Client: A binder for this bacterial nucleotidyltransferase faces a largely helical surface where oily side chains lie among charged and polar ones. How do you cover the former without stranding the latter away from water?

The target sequence is: MEGKNSRWQFRLKSHSDALASIEEIIPRYKDLNELEKDGLVQRFEFTVELVWKVMQDYLRETGYQGLSGPRPVIIQMGADGLIDPFMWNEILSTRNELSHIYDEDRSREHLDHIIFDYIPTLQQFQNKMLNLV

The starting nanobody is: QVQLVESGGGLVQAEGSLRLSCLVSGDVSRIYSMGWYRQAPGKQREFVARINEFGITLYADSVRGRFTISKDNSKKTLYLQMGSLQPEDTAVYYCRLESDGDYWGQGTQVTVSS

Computed backbone of the complex, before any changes:
């Protein structure tokens, strides 16, 4: 690609690979068994972990310091107009709730939000960051 | 610019049917999902149905089994087939489109008389 890439651009590649692993599953969502649904959830959690670190690396490159953990990173990205911080706080809260493992009613509700709201949000972020060079 | 224009609303008696349409005009890139929402007087806007780019659908519990969402990509049109309508379905129905932005139509009134 370019002769030199920044840290957030290299991490964006890892995030993009993780997101692609989810995207290949989504078209057959209705046919997933419970083990496959657990795998989808774990891929989502990993993808969310990578994406806020992309944001952190990006903010550090632009001069921000002392941003520790995902919530301050999301706040600053929102203040910079790059994301909707309310949607991203919802994504983080869902990732945290998913660590409480399988409550079937809550898992189905979270899976619906993952499929319809959070994956498109991750895809839109990926596209936005790719357009930054 | 992206515009959403709903049509097909009107007055119908209970147990009746209506079909709503939402025409998408303007330049829109990748459409991640489209959906229908409704707002009755004095209430908050509530989710009715959604369809994503893969054709997966989601319905509010209150309409599951009675409403069917569909789309025709060649006509850039979203549909909501509403059956077994009840007075509590009375609302303004809004089309929503999620792409690189979040777009809403102006709404179409559905009134179900008893």

Consultant: In general, by offering a partner to each polar group that gets buried. All structures and binding outcomes here are computer predictions, not measurements. Residues are numbered sequentially along each chain, without an antibody scheme. The starting nanobody, our current lead, has no reliable placement on the target.

Client: The first step puts R50Y and F54I into the binder's CDR2. What happens?

Consultant: Computed binding goes down. The pair trades a positive charge for a phenol and an aromatic ring for a branched chain, but neither design docks convincingly, so contacts cannot explain the loss.

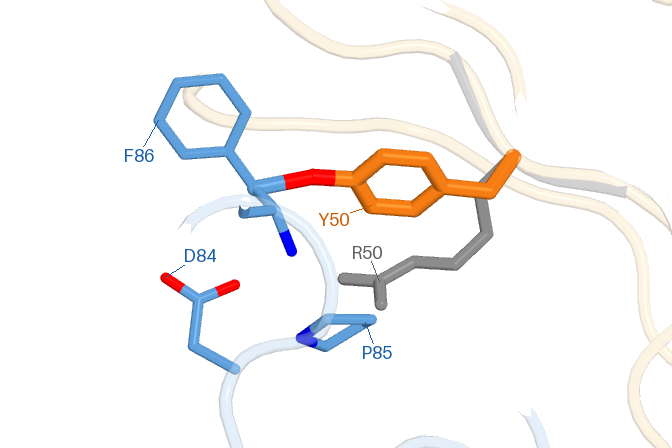
R50Y near target Asp84, Pro85 and Phe86, with the old binder laid onto the new pose; the old side chain is gray, the new one orange and target residues blue. Only one of the repeated predictions is pictured each time, with dashes for its possible hydrogen bonds; the text follows the consensus of the predictions, so the two can differ.

Client: What about I51L with L58I, also in CDR2?

Consultant: That variant is predicted to bind worse than the start. Both substitutions only move a branch point in a hydrophobic side chain, and the binder's position stays uncertain.

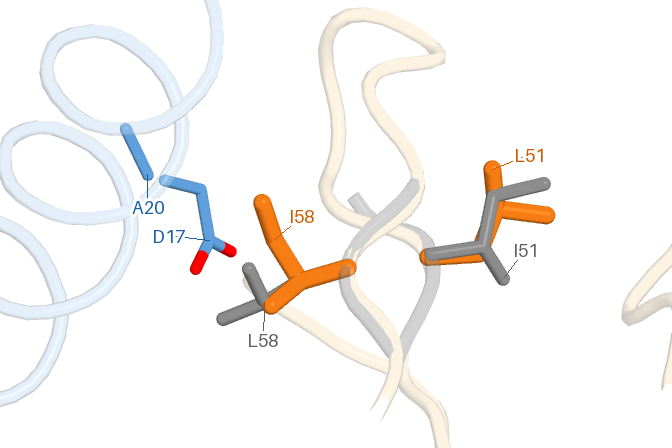
L58I and I51L with target Asp17 and Ala20, the old binder superimposed on the new pose.

Client: And F54S with T57Y?

Consultant: The prediction is weaker binding. CDR2 gives up a ring at one position and gains one at another, with no dependable pose to show what either meets.

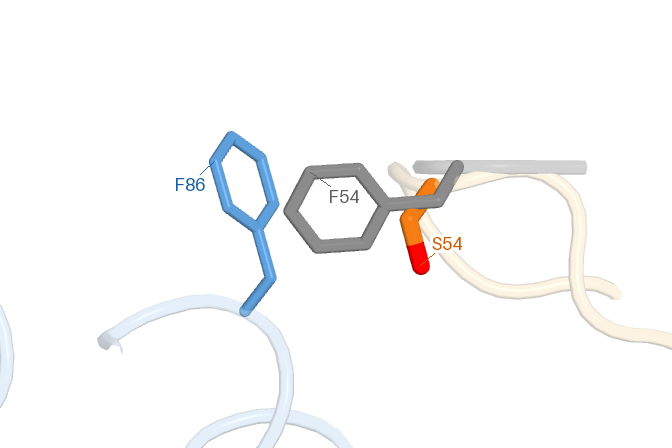
F54S with target Phe86, the old binder overlaid on the new pose.

Client: How does F54L do alone?

Consultant: It lowers computed binding. Leucine keeps the position hydrophobic, so the size or flatness of the binder's Phe54 may matter, though no trustworthy contacts support that inference.

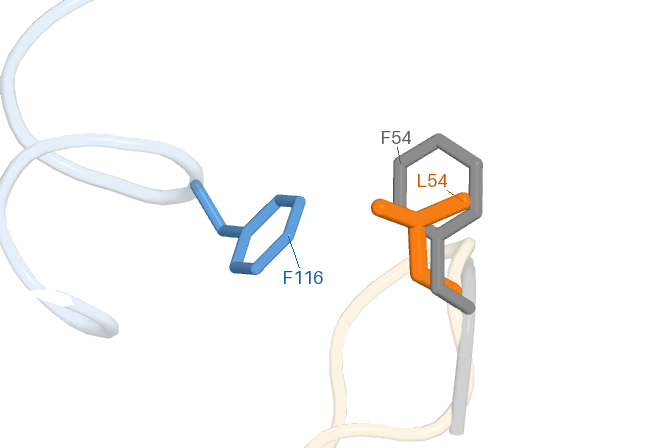
F54L with target Phe116, the old binder laid onto the new pose.

Client: Suppose I56V in CDR2 comes with S99Y in CDR3.

Consultant: The design is predicted to bind more weakly. One side chain shrinks and the other grows considerably, but their effects cannot be separated, and the docking remains unresolved.

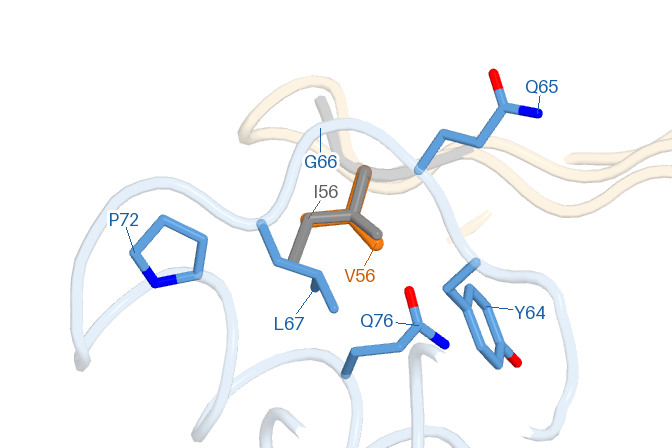
I56V with target Tyr64, Gln65, Leu67 and Pro72, the old binder superimposed on the new pose.

Client: What do G55S and L58E do to CDR2?

Consultant: Computed binding falls, leaving the start as the current lead. Serine restricts a flexible backbone position and glutamate adds charge to an oily one. Without a credible pose, either could be responsible.

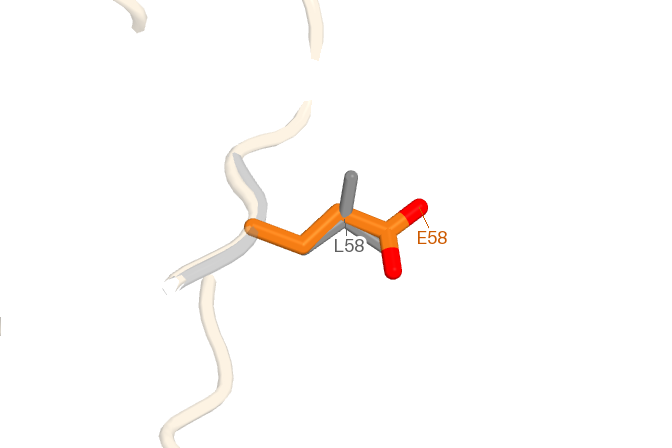
L58E, with the old binder overlaid on the new pose and no target residue near enough to draw.

Client: Next is S33N in CDR1 with I56L in CDR2.

Consultant: This pair is predicted to bind far more tightly, and it becomes the current lead. A defined pose now emerges, in which the binder's Asn33 hydrogen-bonds to the backbone of target Phe116 and its Leu56 rests against target Tyr29. Asparagine's amide reaches farther than serine's hydroxyl, and leucine's branching may fit the aromatic ring better than isoleucine's. Since they arrive together, neither gets sole credit.

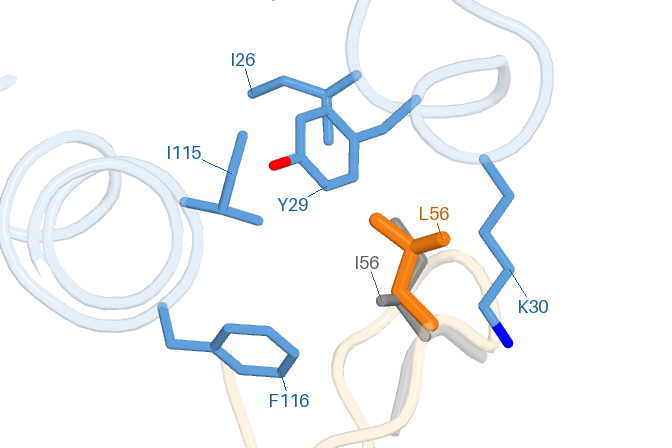
I56L among target Ile26, Tyr29, Lys30, Ile115 and Phe116.

Client: With those carried forward, what does Y32M do in CDR1?

Consultant: Computed binding drops sharply. The binder's Tyr32 lies against target Pro120, Gln123 and Gln124, whereas the methionine variant has no reliable placement. A broad, rigid ring probably covers that stretch of helix in a way a thin, flexible chain cannot.

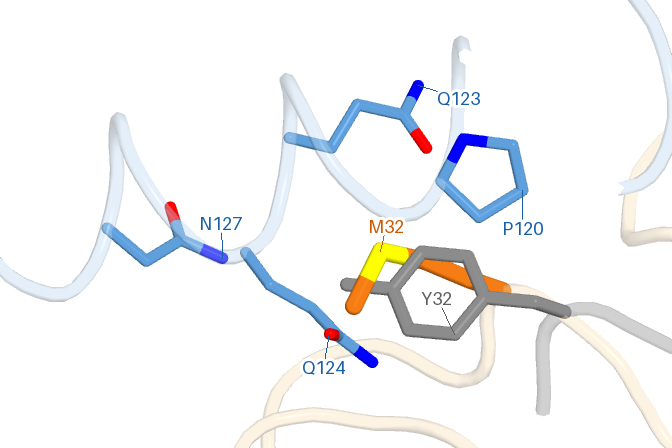
Y32M beside target Pro120, Gln123, Gln124 and Asn127.

Client: And N33L, next door?

Consultant: It is predicted to bind far worse. Leucine is about the size of asparagine, but its side chain cannot hydrogen-bond to the backbone of target Phe116, and the pose becomes uncertain. Filling the space is apparently insufficient.

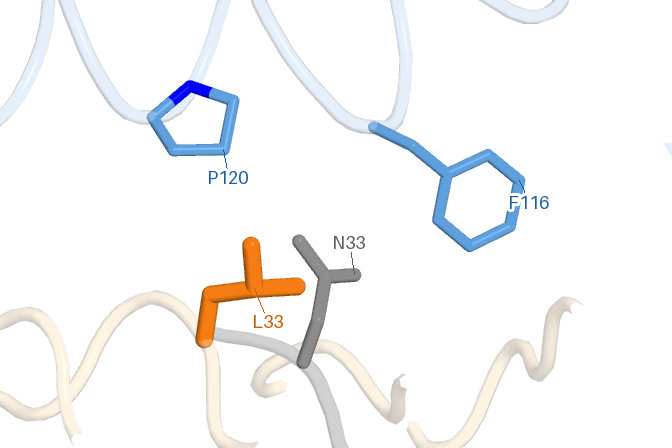
N33L beside target Phe116 and Pro120.

Client: How about N33E at the same position?

Consultant: Computed binding goes far down, and the pose again loses definition. Glutamate is polar, but its carboxylate cannot donate a hydrogen bond. If the binder's Asn33 donates to the carbonyl of target Phe116, that would account for both this result and the leucine one.

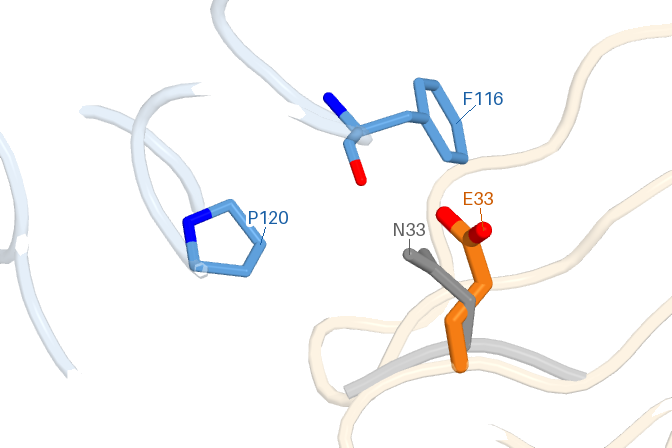
N33E with target Phe116 and Pro120, the variant laid onto the earlier design's pose.

Client: What follows from N33S together with D100S in CDR3?

Consultant: Much weaker binding is predicted. In the current lead, Asn33 bonds to the target backbone while Asp100 only grazes target Gln124; the variant has no settled pose. Serine may be too short to make that bond, although the second substitution prevents a clean test.

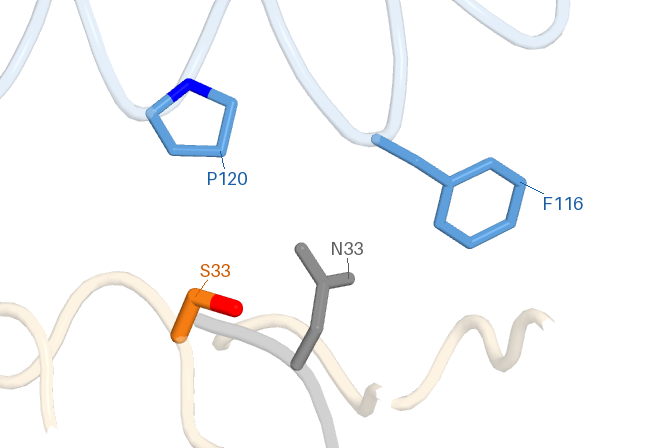
N33S beside target Phe116 and Pro120.

Client: Back in CDR2, what about F54Y?

Consultant: Computed binding goes up, and this becomes the current lead, retaining Asn33 and Leu56. The binder's Tyr54 sits against target Ile26 and Pro27, just as phenylalanine does. The ring preserves that hydrophobic contact, and its hydroxyl may suit a partly exposed location, but no new contact explains the gain.

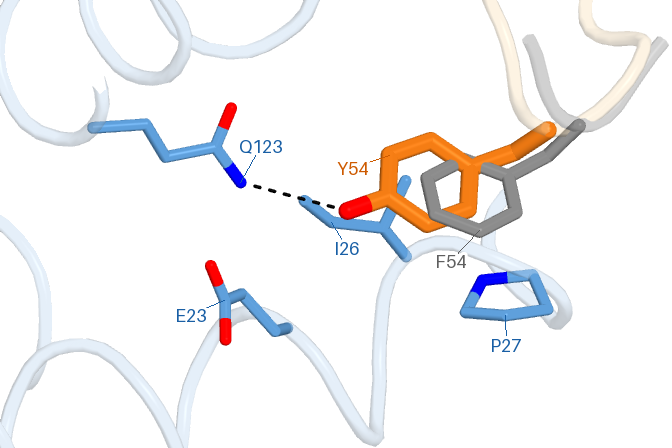
F54Y among target Glu23, Ile26, Pro27 and Gln123.

Client: On that background, take N33E with D100F.

Consultant: The combination is predicted to bind much worse. It removes the amide that bonds to target Phe116, replaces the aspartate near target Gln124 with a ring, and cannot be placed with confidence. N33E is damaging by itself, so this says little about D100F.

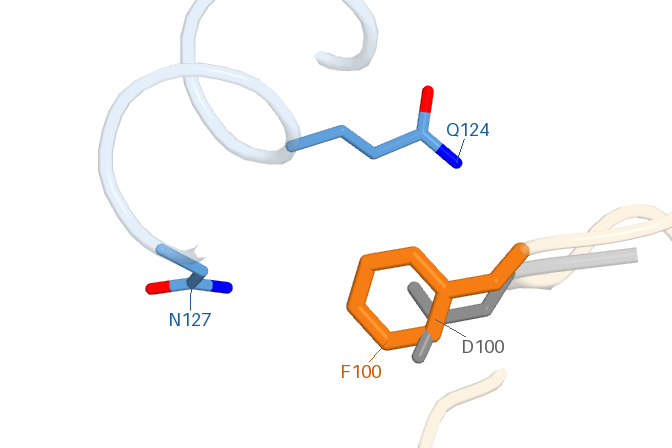
D100F with target Gln124 and Asn127, the variant superimposed on the earlier design's pose.

Client: And if N33E is paired with S99A?

Consultant: Computed binding falls steeply. The binder's Glu33 only brushes target Phe116 and Pro120, without asparagine's hydrogen bond. Its Ala99 makes slight contact with target Gln124, where Ser99 has a backbone hydrogen bond.

The interface also shifts elsewhere. Binder Tyr54 leaves target Pro27, binder Leu56 picks up target Ile26, and binder Glu98 is no longer close to the similarly charged target Asp117. Any benefit from that separation is evidently outweighed.

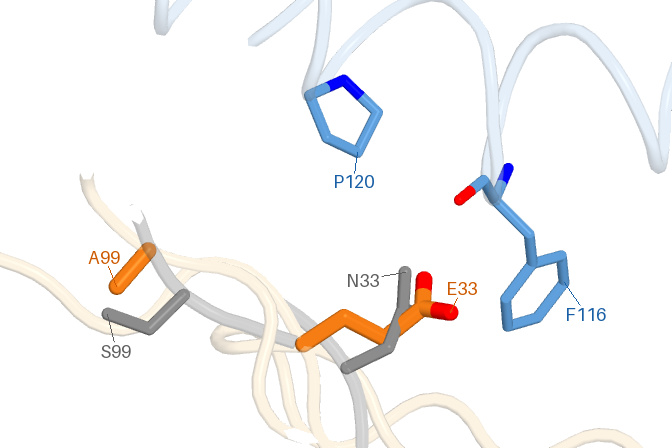
N33E and S99A, shown with target Phe116 and Pro120.

Client: What is the effect of L58D in CDR2 plus D100F in CDR3?

Consultant: The variant is predicted to bind far more weakly. The binder's Leu58 contacts target Asp112 and Phe116, while Asp58 keeps only Phe116. Binder Phe100 gains packing against target Gln124 and Asn127, yet hydrogen bonds disappear between binder Arg50 and the target's Phe116 backbone, and between binder Ser99 and target Gln124. A carboxylate near target Asp112 plausibly causes repulsion, but the bulky new ring could also disturb the fit.

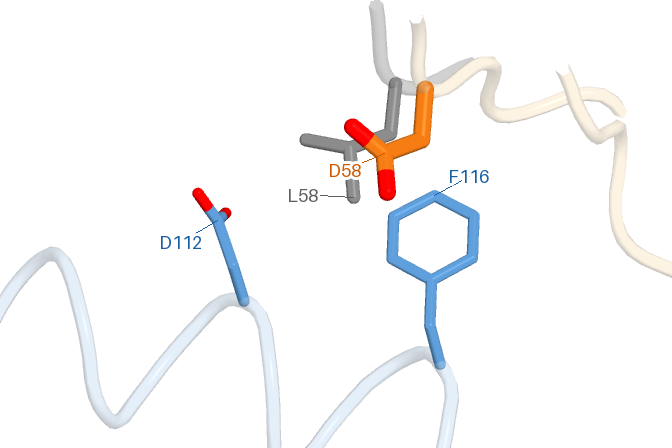
L58D beside target Asp112 and Phe116.

Client: What does S99A do by itself?

Consultant: Computed binding is essentially unchanged, and the current lead keeps Ser99. The backbone hydrogen bond to target Gln124 gives way to a glancing contact, so that bond seems dispensable. This also points to N33E as the main cause of the loss when the two are combined.

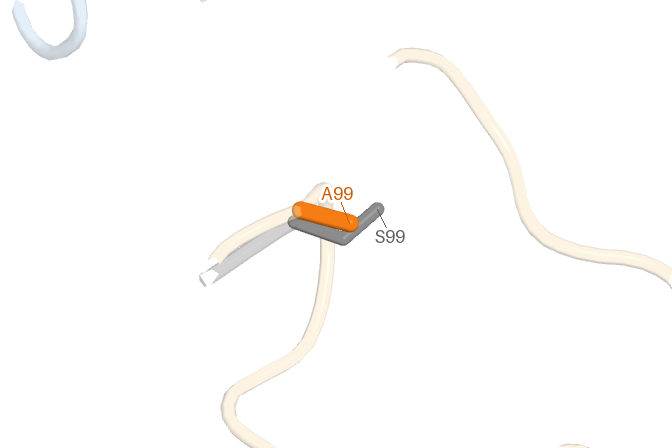
S99A, with no target residue close enough to be shown.

Client: How do E98I and D100F fare together in CDR3?

Consultant: They bring computed binding down a long way. The binder's Glu98 sits near target Asp117, so removing its charge looks helpful on paper. However, Ile98 merely skims target Gln124, and Phe100 lies against target Asn127 in place of aspartate's faint contact with Gln124. These contacts do not explain so large a loss. Every variant containing D100F is predicted to bind much worse, but it always has a companion substitution.

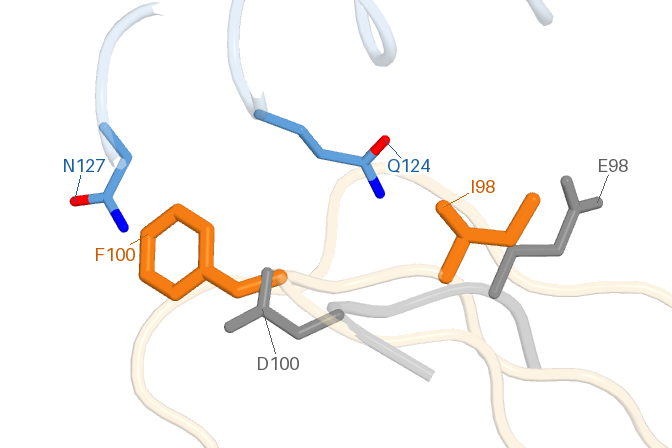
D100F and E98I with target Gln124 and Asn127.

Client: And N33E combined with L58D?

Consultant: That design is predicted to bind far worse. The binder's Glu33 hardly reaches target Phe116, and its Asp58 keeps contact with Phe116 but loses target Asp112. The hydrogen bonds from binder Arg50 to the target backbone and from binder Ser99 to target Gln124 both vanish. Binder Glu98 leaves target Asp117 and hydrogen-bonds to Gln124, which fails to compensate. Extra carboxylates probably suit this already acidic patch poorly.

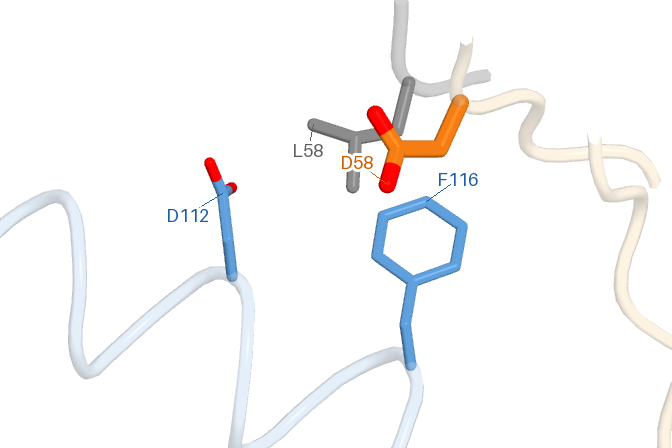
L58D, shown with target Asp112 and Phe116.

Client: Which design comes out best overall?

Consultant: The one carrying S33N, I56L and F54Y. It is predicted to bind far better than the start, with moderate confidence in the modelled interface.

Its sequence is: QVQLVESGGGLVQAEGSLRLSCLVSGDVSRIYNMGWYRQAPGKQREFVARINEYGLTLYADSVRGRFTISKDNSKKTLYLQMGSLQPEDTAVYYCRLESDGDYWGQGTQVTVSS

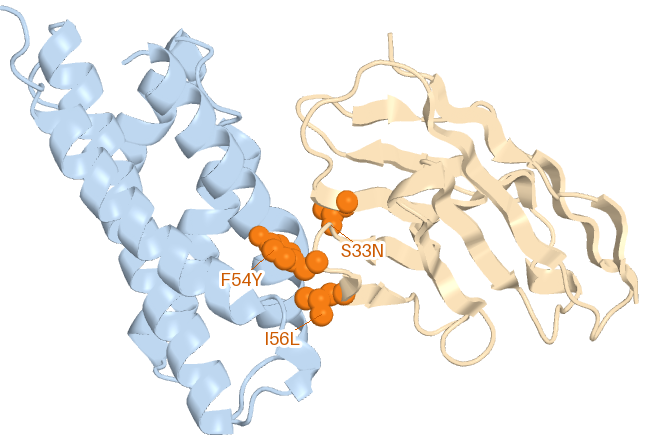
The whole final complex, with the target pale blue, the binder pale orange and side chains that differ from the start as orange spheres.

Client: So what does this target want from a binder?

Consultant: The predictions favor a mixed polar and hydrophobic grip around target Phe116. The binder's Asn33 and Arg50 hydrogen-bond to its backbone, while Arg50, Asn52 and Leu58 pack against it. Arg50 also forms a salt bridge with target Asp117. The evidence is strongest for a compact, neutral amide at binder position 33; the case for positions 50, 52 and 58 rests mainly on modelled contacts.

Around that centre, they favor binder tyrosines at position 32, over target Pro120, Gln123 and Gln124, and at position 54, over target Ile26 and Pro27. Binder Leu56 supplies an aliphatic surface for target Tyr29 and Lys30, though its contribution is never isolated. Binder position 99 accepts serine or alanine.

They disfavor giving up the binder's rings at 32 or 54 and putting leucine or glutamate at 33. Less certainly, because these appear only in pairs, they argue against an acid at 58 and phenylalanine at 100. Preserving the hydrogen bonds to the backbone of target Phe116 appears to matter more than adding contacts through CDR3.